The target is a RiboL-PSP-HEPN domain-containing protein from Rhodobacterales, possibly a single domain of it.

Target sequence: MLPVLKQMMMVNVQQEATILAGFEVNYSKTDEHPSGADRLFKVMMRFEFSLKEIGYCQTARNQNAEVDWDRFANESLGVPFFDAIKAAGDVNVLLQTPPKRQIVDGQGYLNWEQVGAVSNIQELIGSLRRVRNNLFHGGKSGDPDKDRNDELVGNALSLIDAILQHDHDLRMMFEGNY

Starting antibody Fv, numbered sequentially along each chain: VH: EVQLVESGGGLIQPGGSLRLSCVVSGFKLSRKFMSWIRQAPGKGLEWVSVIIQGGRTFYADSVKGRFTISRDSSQNTLYLQMNSLRAEDTAVYYCARLEPPSYAWGQGTLVTVSS VL: DIQMTQSPSPLSASVGDRVTITCQASQDISYRLNWYQQKPGKAPKLLIHDASNLEAGVPSRFSGSGSGTDFTFTISSLQPEDIATYYCQQDRSFSFTFGGGTKVEIK

Predicted starting complex, target first:
């Protein structure tokens, strides 16, 4: 190996090793995630920021700000949006076979609970949030059903795209041209 | 019925200050982007400033550092504080909601900056 | 701020003429362009949003087209009540800049 290449490799390794230096981590378990998951995380970060900036926020404990998902679902989207998104057929997996809930069962084991078909806009938004939460909180690490997880992420991105086409103020903040 | 009523215009010397008000009825102004637009006599429309629902503000380059947009949600009133006024700030000032398809404009208030 | 250049600046035409107004943006604004009509002593009225979407109640003789930096507003057959000044306005960025306006007059 040429000395220059070795030095370049050492600098890169040294930077990462300085961060979390006491650990050797097999990140391939995290890297084995659905197609589009990285895009969904970036999109969700902008989406939630933008919802708060256009006023869909509420006070949680200790006056912490959080997204007011129910008010957004009811006031911006509502029944007309829900009927339109059902008719379009672009998010059928989120509607018909939404993501499962991760639970701690009665024996203290980590497990998955089925969630029934979505019947309203609040439940559809809940399914969107659960796709991100299940991925982010590690519930899907190493999950063998990659095709289903890819469909859930694809449906989540399709739903966000439809919402951004629907809500002008949200789209303006989301695009970030300021 | 949506109504936007501007007030606070008048004659002011260069370097002076004025505060414009816009009383809004028919919707909660904190639920919409709210803008100020001005039109100099015989001239075109010029966007001045916007405040969005979370309180973030943006300004035209021509007024940055001199004008401040704000609101009082309890009074459903939009404000424009204008400092260091110049002759070129002479215009009719409108408050407006510019978001299609839902838009609304006030009737305007005249600001004249002259010695 | 994104600069919006309108032409022609004044325009004279006869009743029944096809009238065309152009608007150029200083940078790509995609389809994020609106067209307003302002009659003397009145607040502006939105005619078209997102380059080509006609507002409810606006006569079908009004139309818009374009994307990117070049936009066109057309009155297919000018009527006497269309005497007004027309403005383009971008909403791609939070500067919401207007064009300089085009005053349309009857010859």

All structures and binding outcomes here are computed predictions, not laboratory measurements.

## Trial 1: CDR-L1 and CDR-L2

Light-chain Arg32Tyr + Asp50Asn improves predicted binding. Arg32 forms a salt bridge with target Glu175 but sits near the like-charged target Arg171. Tyrosine instead packs against Arg171, which also gains a backbone hydrogen bond with light-chain Asp91. Position 50 makes no steady contact before or after. Relief of repulsion is a plausible cause, though neither change is tested alone. Both are kept.

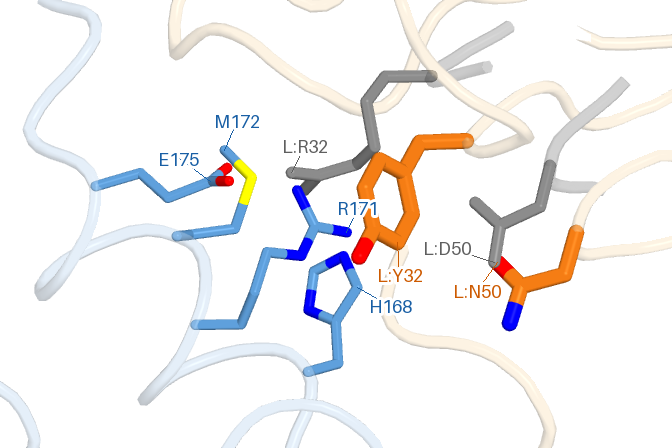
Light-chain Arg32Tyr + Asp50Asn near target His168, Arg171 and Glu175, with old side chains gray, new ones orange and target residues blue. In every panel, a dashed line is a polar contact in that particular model; the text follows the consensus of the predictions, so the two can differ.

## Trial 2: CDR-H2 and CDR-L1

With heavy-chain Ile52Leu + Gly54Ser and light-chain Tyr32Arg, the modelled interaction gets much weaker. Ser54 adds hydrogen bonds to target Glu53, but Leu52 only grazes that residue, where isoleucine packed against it. Arg32 hydrogen-bonds to target His168 while returning positive charge to Arg171's surroundings. Light-chain Asp91 and Phe94 each lose a backbone hydrogen bond, and these losses may outweigh the gains.

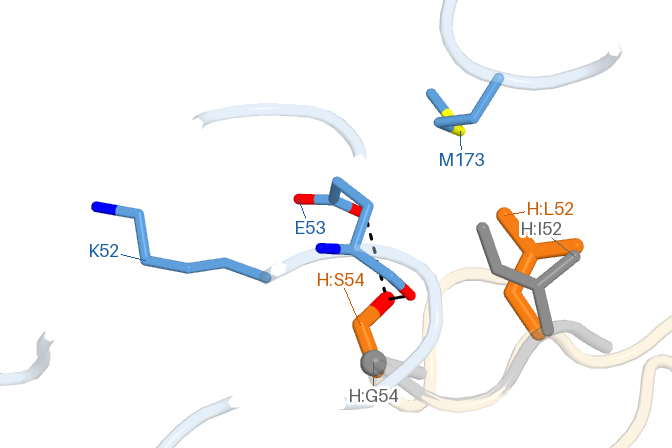
Heavy-chain Ile52Leu + Gly54Ser near target Lys52, Glu53 and Met173.

## Trial 3: CDR-H2 and CDR-L3

Heavy-chain Gly54Lys + Arg56Lys with light-chain Ser93Asp sharply reduces predicted binding. Lys56 preserves the salt bridge to target Glu53, and Asp93 still packs against target Asn177. Lys54, however, loses glycine's backbone hydrogen bond to Glu53, and heavy-chain Ile52 and Gln53 lose contacts with target Glu53 and Asp169, respectively. CDR-H2 appears to have been unsettled.

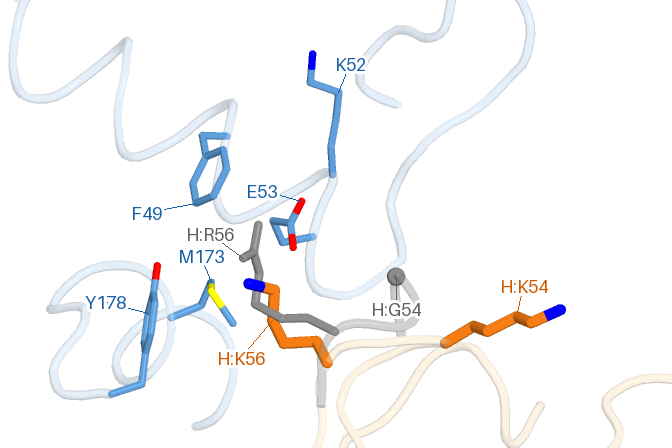
Heavy-chain Gly54Lys + Arg56Lys near target Lys52, Glu53 and Tyr178.

## Trial 4: CDR-H1 and CDR-L1

Heavy-chain Arg31Ile + Phe33Tyr with light-chain Tyr32Phe makes the modelled interaction far weaker. Ile31 gives up the salt bridge to target Glu75 without finding another partner. Tyr33 hydrogen-bonds to target Asp169 but no longer packs against Ile54, while Phe32 stays against target Arg171. The lost salt bridge may matter, although the three changes cannot be separated.

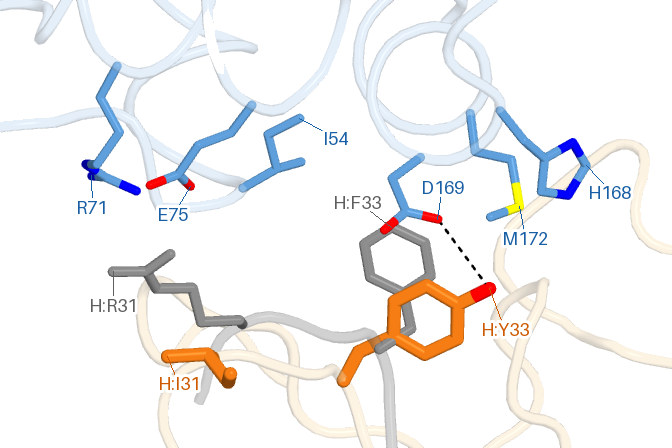
Heavy-chain Arg31Ile + Phe33Tyr near target Ile54, Glu75, Asp169 and Met172.

## Trial 5: CDR-H3, CDR-L1 and CDR-L3

After heavy-chain Glu99Leu and light-chain Tyr32Arg + Asp91Ser, predicted binding is essentially unchanged. Leu99 removes a negative charge beside target Asp169 and packs against Asp169 and Met172. Ser91 loses aspartate's hydrogen bonds to target His168 and Arg171, while Arg32 regains both the Glu175 salt bridge and the unfavorable proximity to Arg171. Gains and losses may cancel, and the trial 1 design remains the best so far.

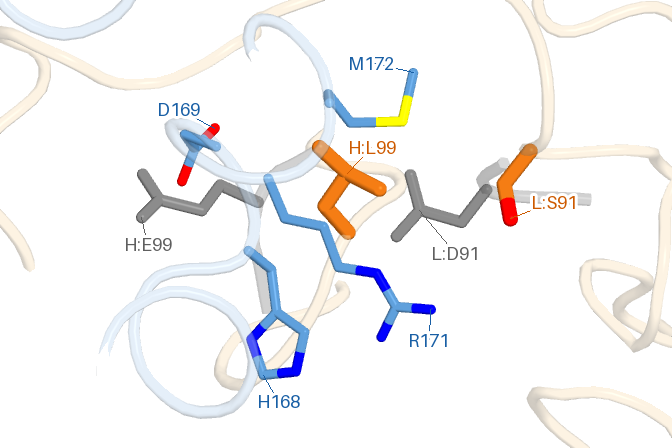
Heavy-chain Glu99Leu and light-chain Asp91Ser near target His168, Asp169, Arg171 and Met172.

## Trial 6: CDR-H2 and CDR-H3

The modelled interaction gets stronger with heavy-chain Ile52Leu + Gly54Asn + Ser102Gly. Asn54 retains the backbone hydrogen bond to target Glu53 and adds packing and a further hydrogen bond, although heavy-chain Arg56 loses its salt bridge there. Leu52 only brushes target Met173, and position 102 has no steady contact. Serine made similar contacts in trial 2, so these bonds alone do not explain the gain. All three changes are carried forward.

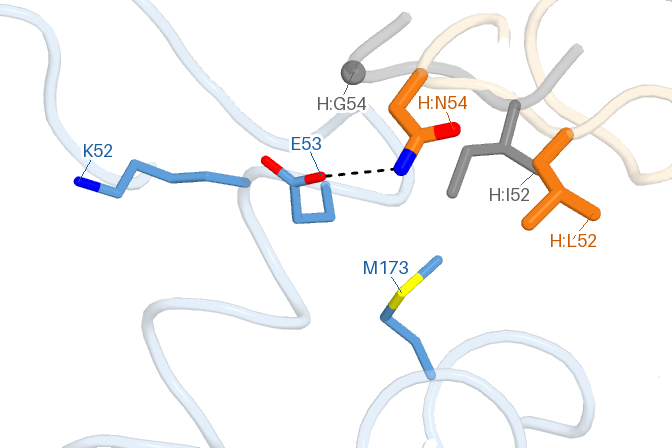
Heavy-chain Ile52Leu + Gly54Asn near target Lys52, Glu53 and Met173.

## Trial 7: CDR-H1 and CDR-L3

Heavy-chain Phe33Ile with light-chain Asp91Arg + Arg92Lys greatly reduces predicted binding, and the complex can no longer be placed reliably. In the best design so far, Phe33 lies against target Asp169 and Met172, Asp91 bonds to His168 and Arg171, and Arg92 pairs with Glu175. Reversing the charge beside Arg171 and removing an aromatic ring are both plausible causes.

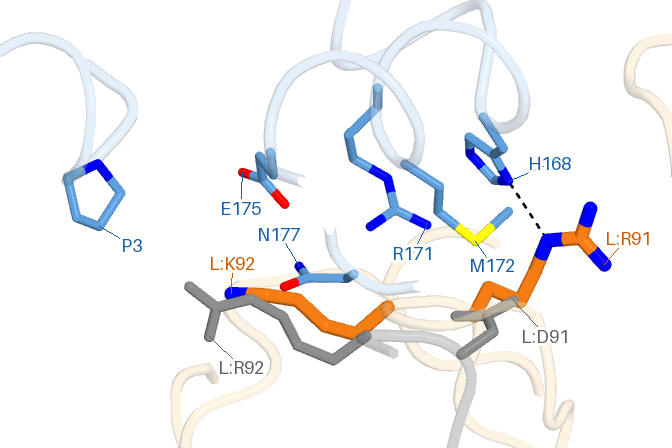
Light-chain Asp91Arg + Arg92Lys near target His168, Arg171 and Glu175.

## Trial 8: CDR-H2 and CDR-L3

With heavy-chain Gln53Trp and light-chain Asp91Met, predicted binding falls steeply and the binder's position becomes uncertain. Gln53 packs against target Ile54 and hydrogen-bonds to Asp169, an arrangement that bulky tryptophan may be unable to match. Methionine cannot reproduce Asp91's salt bridge to target Arg171.

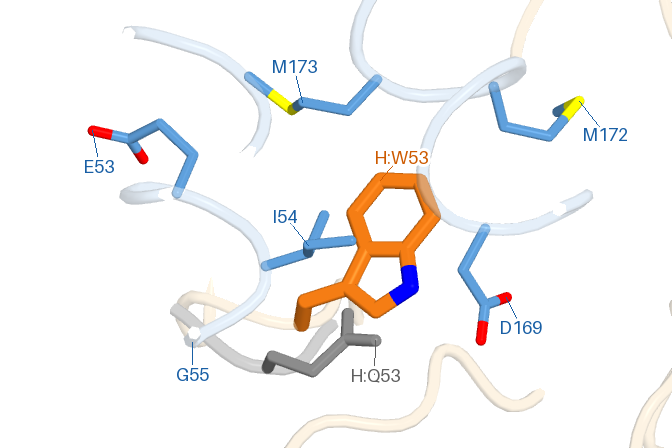
Heavy-chain Gln53Trp near target Ile54, Asp169 and Met172.

## Trial 9: CDR-H2 and CDR-L3

Heavy-chain Arg56Gly with light-chain Ser93Gly weakens the modelled interaction. Position 56 loses its packing against target Tyr178, and position 93 retains only faint contact with target Asn177 and Met172. Glycine may also make these loops more flexible, a cost that contacts would not reveal.

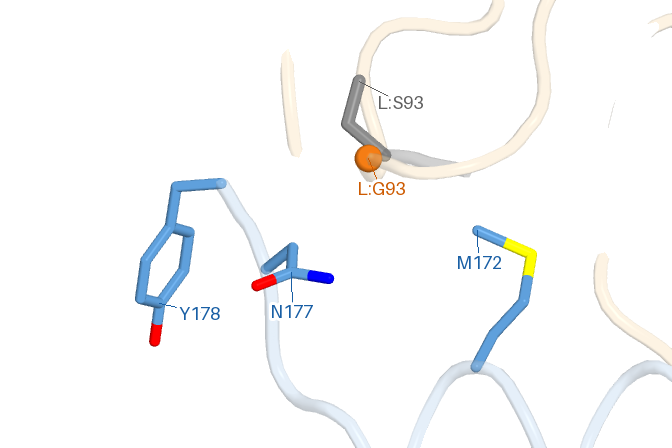
Light-chain Ser93Gly near target Met172, Asn177 and Tyr178.

## Trial 10: CDR-H2 and CDR-L1

Predicted binding is much reduced by heavy-chain Leu52Lys + Asn54Tyr with light-chain Tyr31Phe, and no dependable arrangement emerges. Leu52 and Tyr31 make only marginal contact, with target Met173 and Gln165 respectively, whereas Asn54 is hydrogen-bonded to target Glu53. A large ring at 54 or a charge beside Met173 could disturb this region.

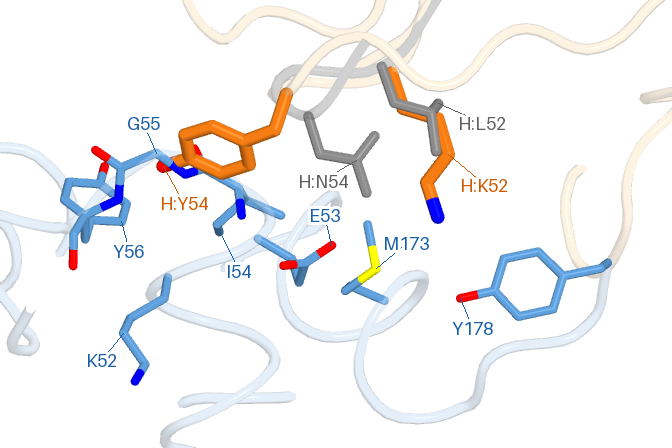
Heavy-chain Leu52Lys + Asn54Tyr, laid onto the earlier design's pose, near target Glu53, Ile54 and Met173.

## Trial 11: CDR-H1 and CDR-L1

Heavy-chain Arg31Ala with light-chain Tyr32Lys leaves the modelled interaction far weaker and its geometry unresolved. Alanine cannot maintain Arg31's packing against target Arg71 or its salt bridge to Glu75. Lysine replaces the ring resting on target Arg171 with a like charge. Either could contribute.

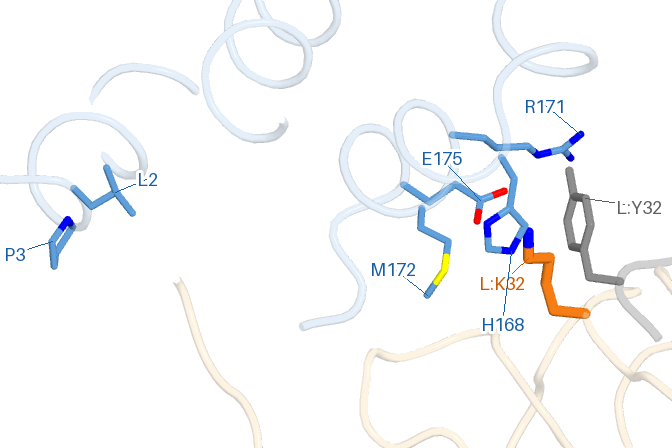
Light-chain Tyr32Lys near target His168, Arg171 and Glu175.

## Trial 12: Heavy-chain 29 and 99, light-chain 93

Heavy-chain Leu29Val + Glu99Leu with light-chain Ser93Thr improves predicted binding. Leu99 packs against target His168, Asp169 and Met172, without glutamate's like charge beside Asp169. Heavy-chain Arg97 now forms a salt bridge with Asp169, and Pro100 gains a backbone hydrogen bond to His168. Position 29 still makes no steady contact, Thr93 touches the target only lightly, and light-chain Arg92 and Phe94 lose bonds to Glu175 and Asn177. Removing the repulsion is the likeliest benefit, and all three changes are kept.

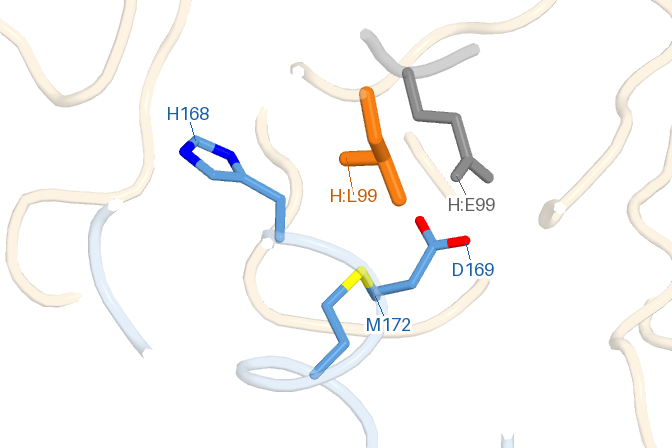
Heavy-chain Glu99Leu near target His168, Asp169 and Met172.

## Trial 13: CDR-H2 and CDR-H3

With heavy-chain Arg56Asn + Tyr103Ser, the modelled interaction gets stronger. Asn56 gives up packing against target Tyr178, and position 103 has no steady contact in either form. Nearby, heavy-chain Pro101 gains packing against target Asp167 while Leu99 loses it against Asp169. These contacts do not clearly explain the improvement. Both changes join the best design so far.

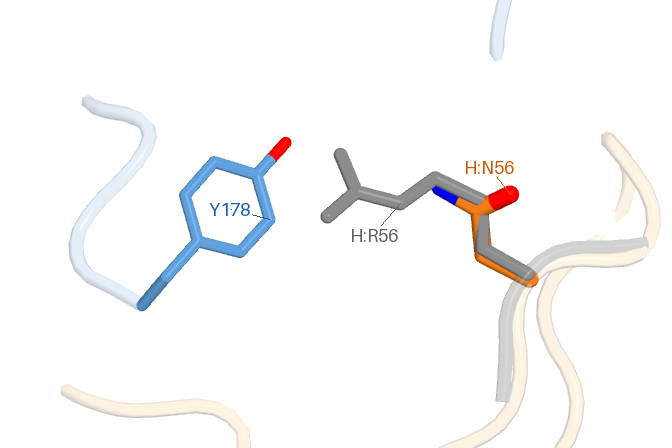
Heavy-chain Arg56Asn near target Tyr178.

## Trial 14: CDR-L1 and CDR-L3

Light-chain Asn34Ser + Asp91Leu strongly reduces predicted binding. Ser34 loses a slight contact with target His168, and Leu91 exchanges aspartate's bonds to His168 and Arg171 for glancing contacts. Heavy-chain Arg97, Pro100 and Pro101 also lose interactions, suggesting that this polar light-chain site helps position CDR-H3.

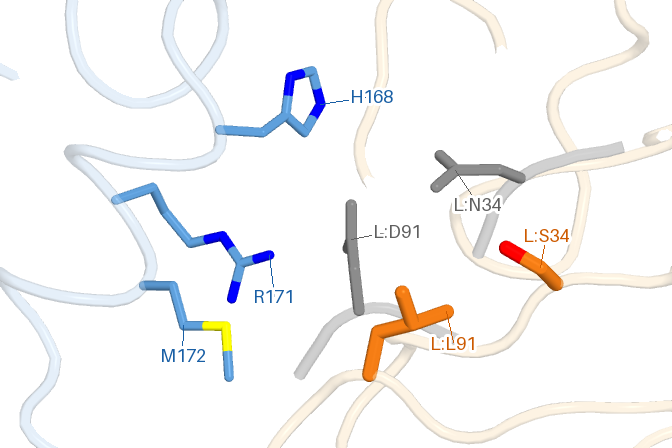
Light-chain Asn34Ser + Asp91Leu near target His168, Arg171 and Met172.

## Trial 15: CDR-L1 and CDR-L3

The modelled interaction gets weaker with light-chain Tyr32Arg + Asp91Ser. Tyr32 by now packs against target Arg171 and hydrogen-bonds to Glu175. Arginine pairs with Glu175 but brings like charge to Arg171, while Ser91 forfeits the bonds to His168 and Arg171. Heavy-chain Arg97 also loses its salt bridge. The same pair had no net effect in trial 5, perhaps because Glu99Leu offset it there.

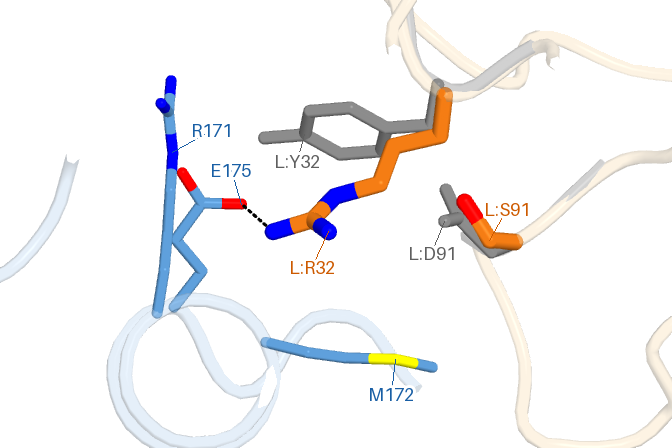
Light-chain Tyr32Arg + Asp91Ser near target Arg171, Met172 and Glu175, with the old binder laid onto the new pose.

## Trial 16: CDR-H2, CDR-L1 and CDR-L2

Heavy-chain Gln53Thr with light-chain Tyr32Arg + Asn50Asp greatly reduces predicted binding. The shorter Thr53 bonds to the backbone of target Glu53 instead of reaching Asp169. Asn50, which now hydrogen-bonds to target His168 and the Gln165 backbone, trades both bonds for a salt bridge to Arg171. Arg32 pairs with Glu175, and light-chain Asp91 loses its bond to His168. The new salt bridges apparently fail to compensate.

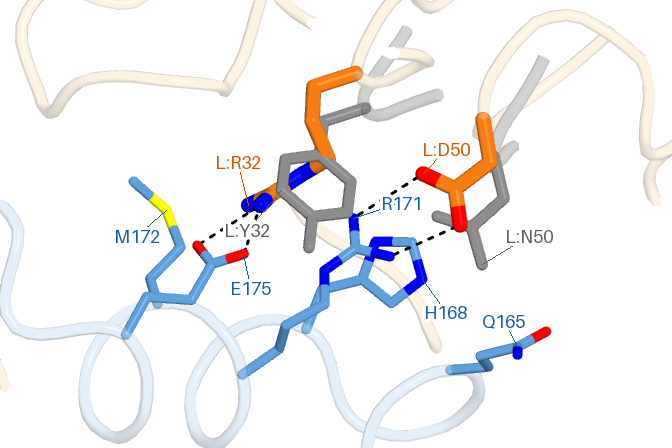
Light-chain Tyr32Arg + Asn50Asp near target Gln165, His168, Arg171 and Glu175.

## Trial 17: CDR-H3, CDR-L1 and CDR-L2

Heavy-chain Leu99Gln with light-chain Tyr32Arg + Asn50Asp makes the modelled interaction much weaker. Gln99 still packs against target His168, but heavy-chain Arg97 and Pro100 lose their bonds to Asp169 and His168. Arg32 and Asp50 form the same salt bridges as in trial 16, again at the expense of Asn50's hydrogen bonds. The shared outcome points to this light-chain pair, without isolating it.

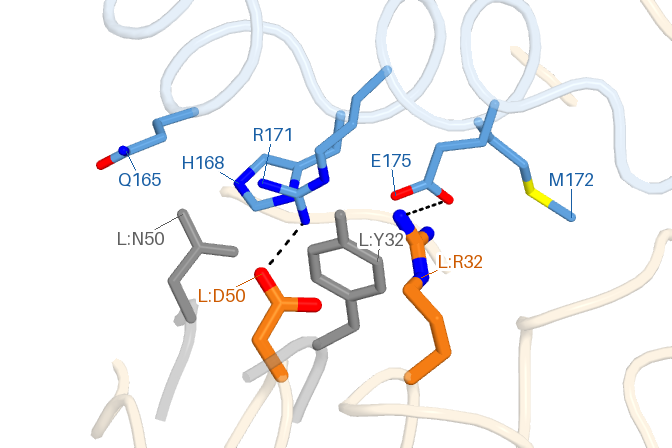
Light-chain Tyr32Arg + Asn50Asp beside target Gln165, His168, Arg171 and Glu175.

## The design and its target

The best design overall comes from trial 13, with a confidently modelled interface and predicted binding far better than at the start. It carries heavy-chain Leu29Val + Ile52Leu + Gly54Asn + Arg56Asn + Glu99Leu + Ser102Gly + Tyr103Ser and light-chain Arg32Tyr + Asp50Asn + Ser93Thr.

Final sequence: VH: EVQLVESGGGLIQPGGSLRLSCVVSGFKVSRKFMSWIRQAPGKGLEWVSVILQNGNTFYADSVKGRFTISRDSSQNTLYLQMNSLRAEDTAVYYCARLLPPGSAWGQGTLVTVSS VL: DIQMTQSPSPLSASVGDRVTITCQASQDISYYLNWYQQKPGKAPKLLIHNASNLEAGVPSRFSGSGSGTDFTFTISSLQPEDIATYYCQQDRTFSFTFGGGTKVEIK

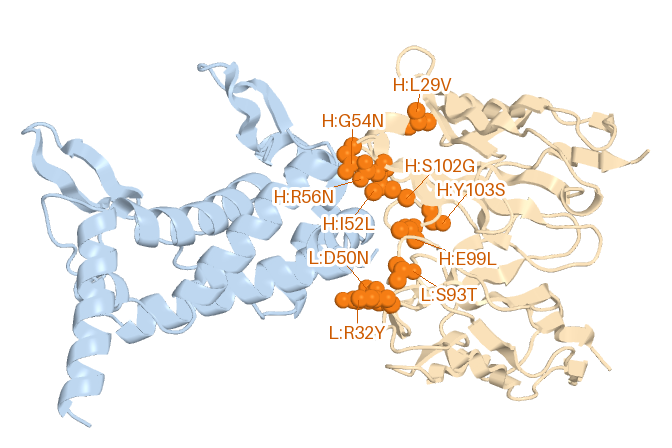
The final complex, with the target pale blue, the binder pale orange and side chains that differ from the start as orange spheres.

Because every trial combines changes, preferences at single positions remain inferences. The predictions favor a binder centered on the target's helical residues His168, Asp169, Arg171 and Met172. In the light chain, this means aspartate at 91 to bond with His168 and Arg171, neutral asparagine at 50 for His168 and the Gln165 backbone, and tyrosine at 32 against Arg171 and Glu175. In the heavy chain, leucine at 99 and prolines at 100 and 101 cover target residues 166 to 168, while Arg97 and Gln53 supply polar partners for Asp169.

Phenylalanines provide much of the packing: heavy-chain Phe33 and light-chain Phe94 and Phe96 meet target Met172, and heavy-chain Phe58 joins Phe94 against Tyr178. Elsewhere, the predictions favor heavy-chain Arg31 opposite target Glu75 and a compact asparagine at heavy-chain 54 beside target Glu53.

They disfavor positive charge near target Arg171, negative charge near Asp169, hydrophobic replacements for light-chain Asp91, and long or bulky side chains at heavy-chain 54. An extra salt bridge appears to be a poor trade when it displaces the hydrogen bonds around His168.